# Substitutions in a minibinder against a Flavobacterium surface antigen

The target is the opacity protein-like surface antigen of an unclassified Flavobacterium.

Target sequence: MKKIISSLLLFSALQAFSQEKTSIELNYPIPSGDNFISNYDGLVDVGIKYRFSDKENFAFGVSLNANYLTYDEPDIGFKTKNYNFQPRIFGELKLKGIPRLHPALGLGYTFMQFSTTGNGNTGEEIISFNESESLSGFNFNVSFSFDFTKKMFAQVQYDAIKVSNTPEGVPDTKYNTTANFIKLGVGYRF

Starting binder sequence: MSILEELEELMEKTLQMMESILEKLKEGKPRVRVPGFYLIRIFPYLKHMMKELDPEDREEFEKKFKDFKPALKKFIRDFANSFDDDDEEEEV

Computed backbone of the complex, before any changes:
């Protein structure tokens, strides 16, 4: 028992030592622009960032976000759930004149999953007539974060996705191939 | 082909596909597949593109779109209800 507890404490200390480069975040994703995601309602976005290179003026790292959105089309009676998964590399600036402000850029890829259900006679039951569909594409992210304590920050992000494919029969247009978000959130630095 | 002609063709193809699917369901054919992801993308796309048409073309498209919208709604309802019409047989 005590040896196991000591090992966990040592592992946690090693994790805490490396976690000075780690942050987690919780964001509210807001679809923006004229594109296929613009009718969705954003519910939540969660993320983690790890800075493997942390210099005086800038940091480089990797990040991962997962987010969840819904689309309810009452005019024709379908509902869609959207799950997105966003690995990125990112760089952030450390501004000497404004050390609490961290502008950042990220580049990566987004995997999008959609699940749709349709309503029956009275709308009392939702009956699935399609299980799921996947899209994926290039992801670009711009963010500004502000440290309001040593460990906590607020942020705004612009997140753009260009999907590399459209469903069969759907025209390959800018509307059908772009998805953009504004994200508002808070984060915690370990 | 003009933007109006492309949208009208897309709408007509979608109508024909929906009619074909419902006919196969009435015949009791197994494994009827619905391109649901296509349908959830096409309806908002047509609504969006209608706003991008010149006013004269928009008026012409709206006449057909008014018939398309209830047809799609009816299709989703009829397709969803086809699963409710299946009787569960008790196994003895």
């Amino acid at each position: 028992m005590k040896k196991i507890i000591s090992s966990l404490l040592l592992f946690s200390a090693l994790q805490a030592f490396s976690q000075e480069k780690t942050s987690i975040e919780l964001n509210y994703p807001i679809p923006s622009g004229d594109n296929f995601i613009s009718n969705y309602d954003g519910l939540v976005d969660v993320g983690i960032k790890y800075r493997f290179s942390d210099k005086e003026n800038f940091a480089f790292g990797v990040s991962l976000n997962a987010n969840y959105l819904t689309y309810d089309e009452p005019d024709i009676g379908f509902k869609t759930k959207n799950y997105n998964f966003q690995p990125r590399i990112f760089g952030e600036l450390k501004l000497k004149g404004i050390p609490r402000l961290h502008p950042a850029l990220g580049l990566g890829y987004t995997f999008m999953q959609f699940s749709t259900t349709g309503n029956g006679n009275t709308g009392e039951e939702i009956i699935s007539f399609n299980e799921s569909e996947s899209l994926s594409g290039f992801n670009f992210n711009v963010s500004f974060s502000f440290d309001f304590t040593k460990k906590m920050f607020a942020q705004v992000q612009y997140d753009a996705i260009k999907v590399s494919n459209t469903p069969e029969g759907v025209p390959d247009t800018k509307y059908n191939t772009t998805a953009n978000f504004i994200k508002l959130g808070v984060g915690y630095r370990f | 082909m003009s933007i109006l002609e492309e949208l009208e063709e897309l709408m007509e193809k979608t109508l024909q596909m929906m009619e074909s699917i419902l006919e196969k369901l009435k015949e009791g054919k197994p494994r009827v597949r619905v391109p649901g992801f296509y349908l959830i993308r096409i309806f908002p796309y047509l609504k969006h593109m209608m706003k991008e048409l010149d006013p004269e073309d928009r008026e012409e498209f709206e006449k057909k779109f008014k018939d398309f919208k209830p047809a799609l709604k009816k299709f989703i309802r009829d397709f969803a209800n086809s699963f409710d019409d299946d009787d569960e047989e008790e196994e003895v």

All structures and outcomes here are computed predictions, not laboratory measurements.

## Helix 2 and its flanks

The first mutant of the starting binder, the initial reference, is Arg41Ser + Tyr45His + Asn81Glu. On helix 2, Arg41 touches target Phe36, Pro167, Val170 and Asn176, and Tyr45 touches target Pro171, Thr173, Tyr175 and Asn176. On helix 3, Asn81 hydrogen-bonds to target Asn121. The predicted effect is that binding gets far weaker. No reliable complex emerges, so contacts cannot explain the loss.

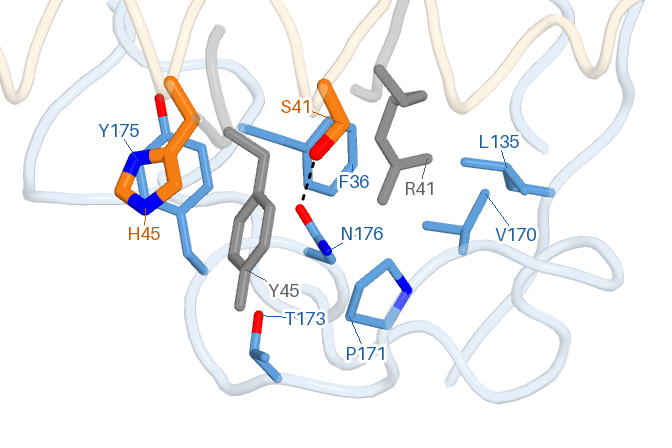
Arg41Ser and Tyr45His near target Phe36, Val170 and Tyr175, with old side chains gray, new ones orange and target residues blue. Dashes in these pictures mark polar contacts in a single prediction; some don't hold up in repeat predictions, and the text doesn't count them.

In Tyr38His + Ala80Val, the original tyrosine rests on target Gly169 and Val170, while the alanine grazes target Gly120 and Ile127. In predicted binding, this mutant is impaired. Val80 packs more closely, and His38 hydrogen-bonds to the backbone of target Glu168 but leaves Val170. That lost nonpolar contact may outweigh the gains.

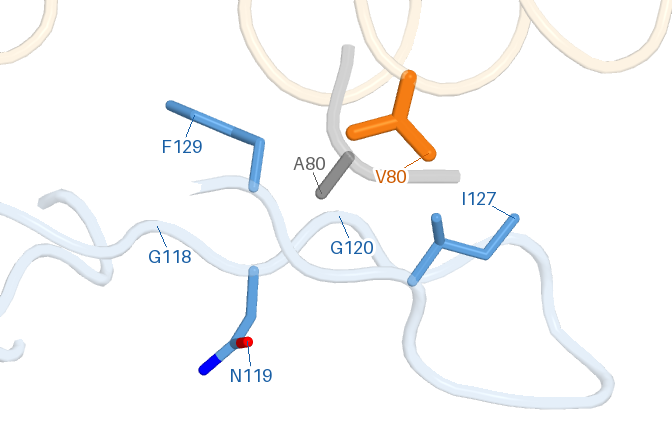
Ala80Val near target Gly120, Ile127 and Phe129.

Phe37Leu + Arg41Met replaces a ring lying on target Phe114, Glu133, Leu135 and Pro167, and an arginine bonded to the backbone of target Asn176. Modelled binding improves, and this mutant becomes the reference. Leu37 keeps the ring's partners and adds a backbone hydrogen bond to target Glu133, while Met41 packs against target Phe36, Pro167, Val170 and Asn176. This largely nonpolar patch plausibly suits flexible, uncharged side chains, though neither substitution is isolated.

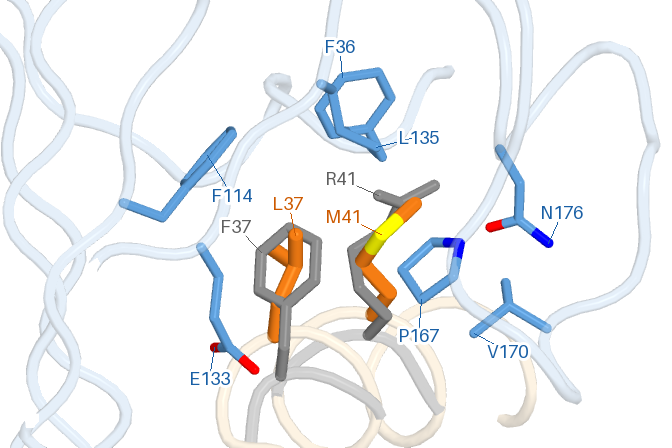
Phe37Leu and Arg41Met among target Phe36, Phe114, Leu135 and Pro167.

Pro35Phe + Met41Arg changes a loop proline that skims target Glu133 and restores arginine where methionine meets target Phe36 and Val170. The prediction flags a possible large loss of affinity. No dependable binding geometry is found. Since the starting binder accommodates Arg41, losing the proline's backbone constraint may contribute alongside the returning charge.

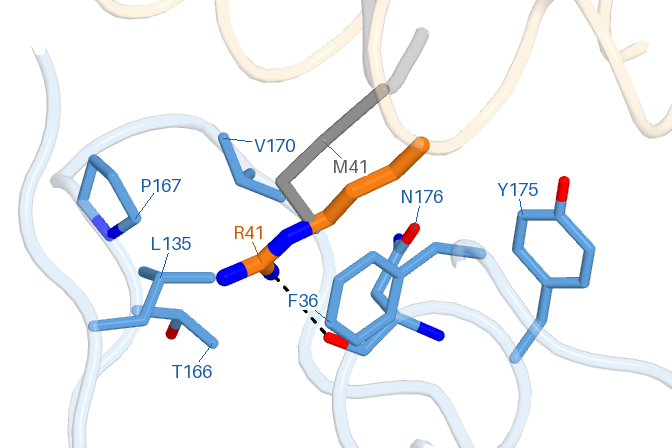
Met41Arg near target Phe36, Pro167, Val170 and Asn176.

Leu37Asn + Tyr45Arg + Lys69Leu alters the leucine on target Phe114 and Leu135, the tyrosine on target Pro171 and Tyr175, and a lysine just reaching target Asp75. With these substitutions, the target is expected to find the binder a far looser partner. The binder shifts: Asn37 leaves target Phe114 and Leu135, Arg45 retains only target Tyr175, and Leu69 meets target Ile76. Polar groups at 37 and 45 probably undermine the packing of helix 2.

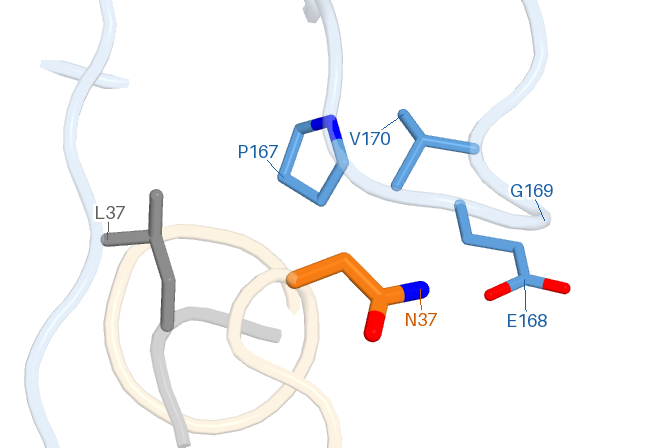
Leu37Asn near target Pro167 and Val170, with the old binder overlaid on the new pose.

His48Arg + Asn81Phe replaces a histidine against target Asp34 and Tyr175 and an asparagine bonded to the backbone of target Asn121. The expected effect is that binding gets neither stronger nor weaker. Arg48 forms a salt bridge with target Asp34, and Phe81 lies on target Gly120, Thr122 and Ile127. These loop contacts may merely repay what is given up.

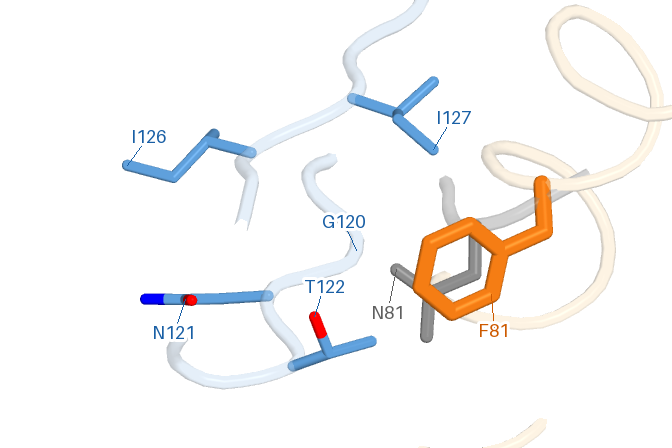
Asn81Phe near target Gly120, Asn121, Thr122 and Ile127.

Tyr45Ser + Arg77Lys removes the ring spanning target Pro171, Thr173, Tyr175 and Asn176, and an arginine on target Gly120 and Asn121. In computed binding, the mutant is severely impaired. Lys77 still reaches target Gly120, but Ser45 offers only a hydrogen bond to target Asn176. Lost aromatic packing is the likelier cause, as lysine conserves the charge at 77.

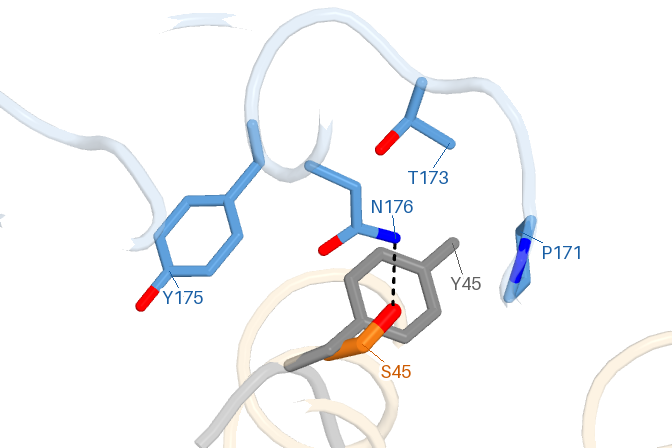
Tyr45Ser near target Pro171, Thr173, Tyr175 and Asn176.

## The binder loop and the start of helix 2

In Arg33Pro + Pro44Asn, the original arginine forms a salt bridge with target Glu131, and the proline hardly reaches target Asn39 and Tyr71. Predicted binding holds. The bridge disappears, while Asn44 hydrogen-bonds to both target Asn39 and Tyr71. The changes may cancel, or each may matter little.

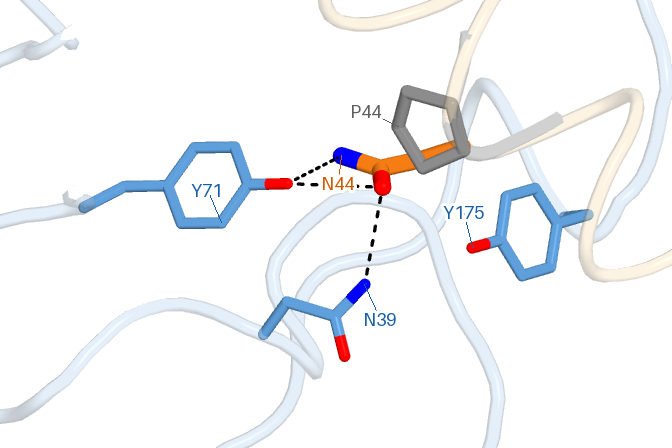
Pro44Asn near target Asn39, Tyr71 and Tyr175.

Val34Ile + Gly36Ala + Lys69Thr changes a valine on target Phe129, a glycine whose backbone bonds to target Glu133, and the lysine near target Asp75. The model flags a possible affinity gain, and these substitutions join Leu37 and Met41 in the reference. Ile34 extends to target Glu131, Ala36 sits against target Phe78, Thr116 and Glu131, and Thr69 touches target Asp75. Modest added bulk may fill space over the target's strands, and alanine favors a helix more than glycine does, but the credit cannot be divided.

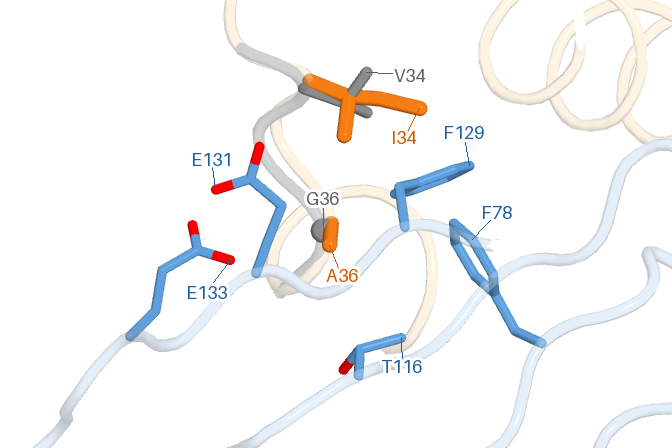
Gly36Ala and Val34Ile near target Phe78, Thr116, Phe129 and Glu131.

Ala36Ile + Tyr45Met enlarges that alanine on target Phe78 and replaces the ring on target Pro171 and Thr173. So modified, the binder is predicted to be a looser partner. Ile36 gains target Glu133 but loses Phe78, and Met45 misses target Thr173. A branched residue may crowd position 36, or methionine may cover less surface than tyrosine.

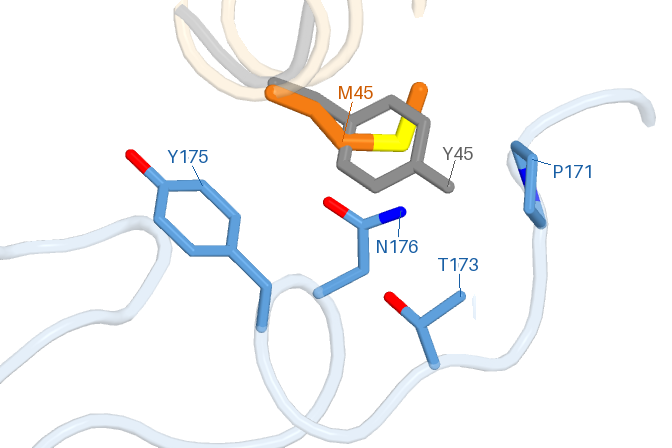
Tyr45Met near target Pro171, Thr173, Tyr175 and Asn176.

## The target edge around Glu73 and Asp75

Phe43Asn + His48Val replaces a ring lying across target Glu73, Asp75 and Ile76, and the histidine on target Asp34 and Tyr175. The predicted effect is that binding gets weaker. Asn43 hydrogen-bonds to target Glu73 and still touches target Ile76, while Val48 keeps only target Tyr175. The new bond apparently cannot compensate for the loss of both rings.

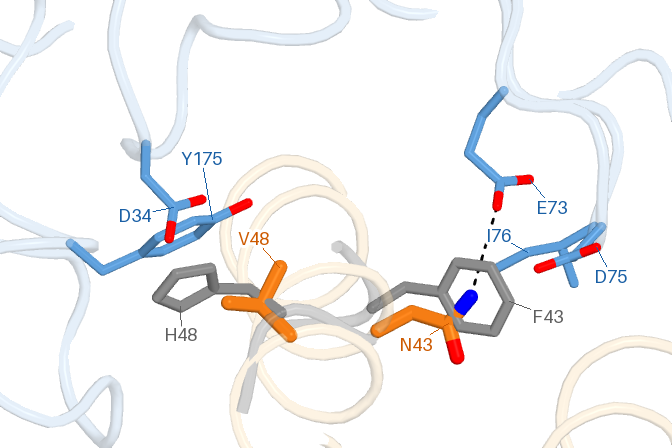
Phe43Asn and His48Val near target Asp34, Glu73, Ile76 and Tyr175.

In Lys47Arg + Arg77Leu, the original lysine pairs with target Glu73 and the arginine touches target Gly120. In modelled binding, the mutant is essentially unchanged. Arg47 bridges target Glu73 and Asp75 and hydrogen-bonds to target Tyr71, while Leu77 rests on target Gly120 and Asn121. Competition from water may limit what the extra polar bonds are worth.

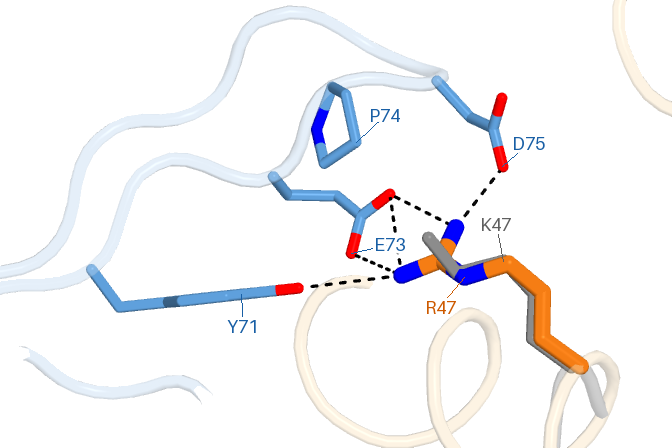
Lys47Arg near target Tyr71, Glu73 and Asp75.

Phe43Ala + Lys47Arg + Asn81Ile alters the ring and the lysine that meet target Glu73, along with the asparagine bonded to target Asn121. Computed binding worsens. Ala43 retains only target Glu73, Arg47 again makes its bridges, and Ile81 trades hydrogen bonds for contact with target Thr122. Ring removal is the leading suspect, because Arg47 and a nonpolar residue at 81 each appear in neutral mutants.

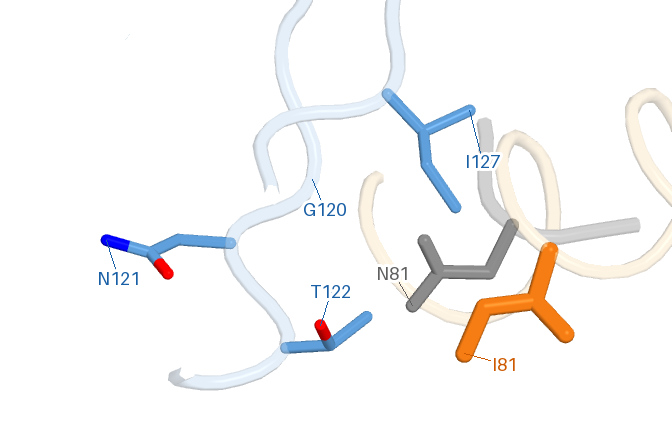
Asn81Ile near target Gly120, Asn121 and Thr122.

Phe43Ala + Ile76Val removes the same ring and shortens binder Ile76, which touches target Ile76, Phe78 and Phe129. The prediction flags a possible affinity loss. Ala43 scarcely reaches the target, and Val76 loses target Phe129. The shared outcome of the Phe43 replacements suggests that this ring matters, although the shorter valine may contribute.

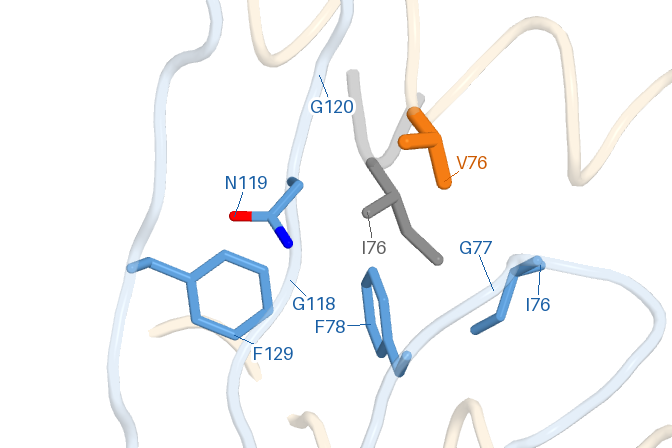
Binder Ile76Val near target Ile76, Phe78 and Phe129.

## Helices 1 and 3

Lys73Met + Phe79Thr + Ala80Asn changes a lysine bonded to the backbone of target Pro74 and two nonpolar residues on target Phe129. With these built in, the target is expected to find the binder a much looser partner. The binder moves, Met73 lands on target Gly120, Asn121 and Thr122, and neither Thr79 nor Asn80 keeps a stable contact. Helix 3 probably depends on nonpolar packing around target Phe129.

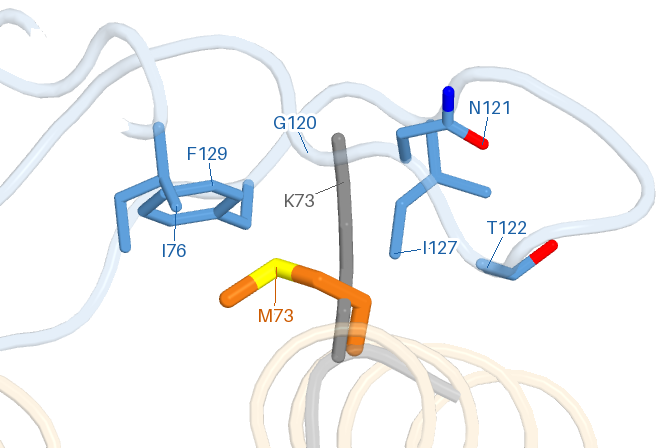
Lys73Met near target Gly120, Asn121 and Thr122, with the old binder overlaid on the new pose.

Leu10Ala + Arg33His trims a helix 1 leucine on target Pro171 and replaces the arginine paired with target Glu131. The computed effect is that binding gets far weaker. His33 hydrogen-bonds to target Glu131, but Ala10 makes no lasting contact, and helix 2 loses some packing. Because the Arg33Pro mutant tolerates losing the salt bridge, Leu10Ala is the more plausible cause.

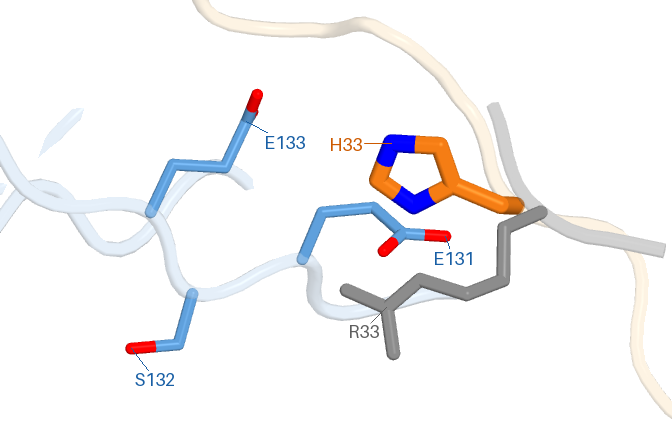
Arg33His near target Glu131, Ser132 and Glu133.

His48Tyr + Arg77Leu + Ala80Met replaces the histidine on target Asp34 and Tyr175, the arginine on target Gly120, and the alanine on target Asn119 and Phe129. In predicted binding, the mutant is about unchanged. Tyr48 and Leu77 keep the same partners, and Met80 also reaches target Gly118, Gly120 and Ser128. Binder Ile76 and Phe83 lose target Phe129, which may offset that gain.

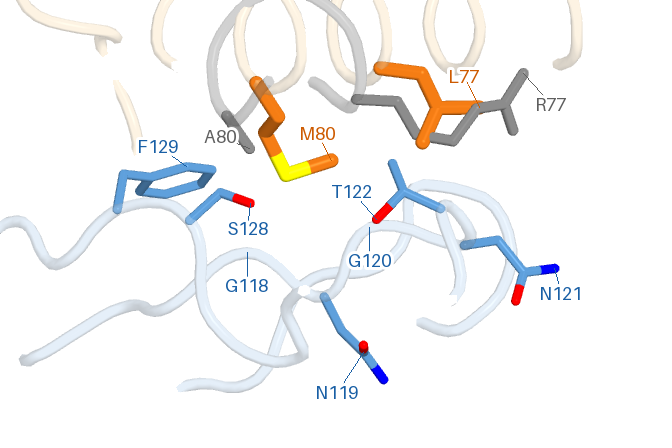
Ala80Met and Arg77Leu near target Asn119, Gly120, Ser128 and Phe129.

## The contact face of helix 2

Ala36Val + Met41Asp + Lys47Asp changes the alanine on target Phe78, the methionine among target Phe36, Leu135 and Val170, and the lysine paired with target Glu73. Modelled binding worsens sharply. No credible complex is obtained, so the explanation rests on chemistry: Asp41 would bring charge into a nonpolar patch, and Asp47 would probably repel target Glu73 and Asp75.

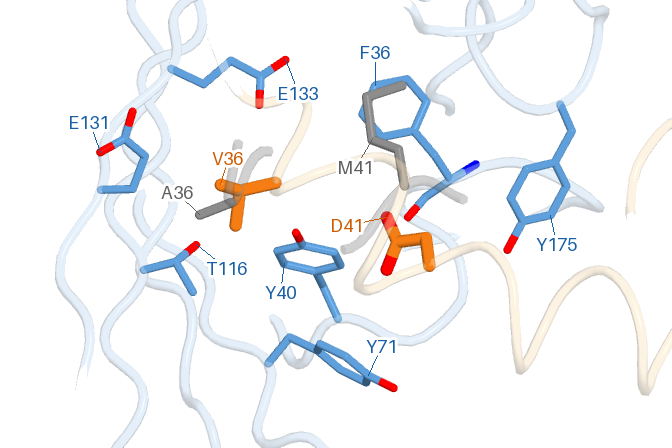
Met41Asp and Ala36Val near target Phe36, Thr116, Glu131 and Glu133.

## What the target wants from a binder

The best design carries Val34Ile + Gly36Ala + Phe37Leu + Arg41Met + Lys69Thr. It is predicted to bind far better than the starting binder, with a confidently modelled interface.

Final binder sequence: MSILEELEELMEKTLQMMESILEKLKEGKPRVRIPALYLIMIFPYLKHMMKELDPEDREEFEKKFKDFTPALKKFIRDFANSFDDDDEEEEV

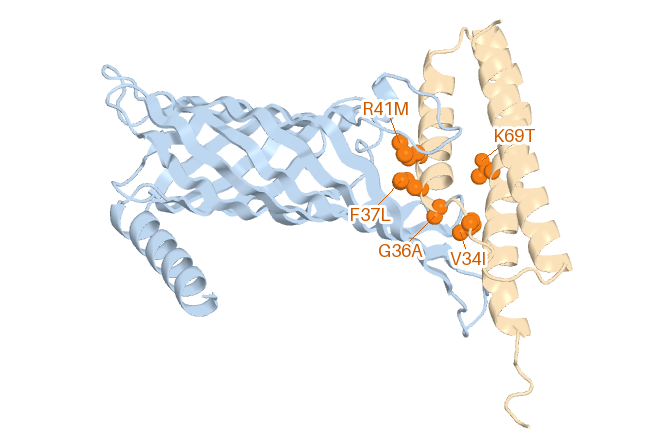
The final complex, with the target pale blue, the binder pale orange and side chains that differ from the start as orange spheres.

Every mutant combines substitutions, so preferences at single positions are inferences. The predictions favor a largely nonpolar face on binder helix 2: leucine at 37 and methionine at 41 for the patch around target Leu135 and Pro167, a small alanine at 36, and aromatic rings at 43 and 45, perhaps also 38. They favor keeping binder Leu10 against target Pro171 and surrounding target Phe129 with nonpolar side chains at binder positions 34, 76, 79 and 80.

A positive residue at binder 47 suits target Glu73, and position 48 accepts histidine, arginine or tyrosine. Binder positions 33, 44, 77 and 81 tolerate some change, but extra salt bridges and hydrogen bonds there or at 47 and 48 bring no evident predicted gain. The predictions disfavor shrinking binder Leu10, Phe43 or Tyr45, placing small polar residues at 37, 41, 79 or 80, and introducing negative charge at 41 or 47.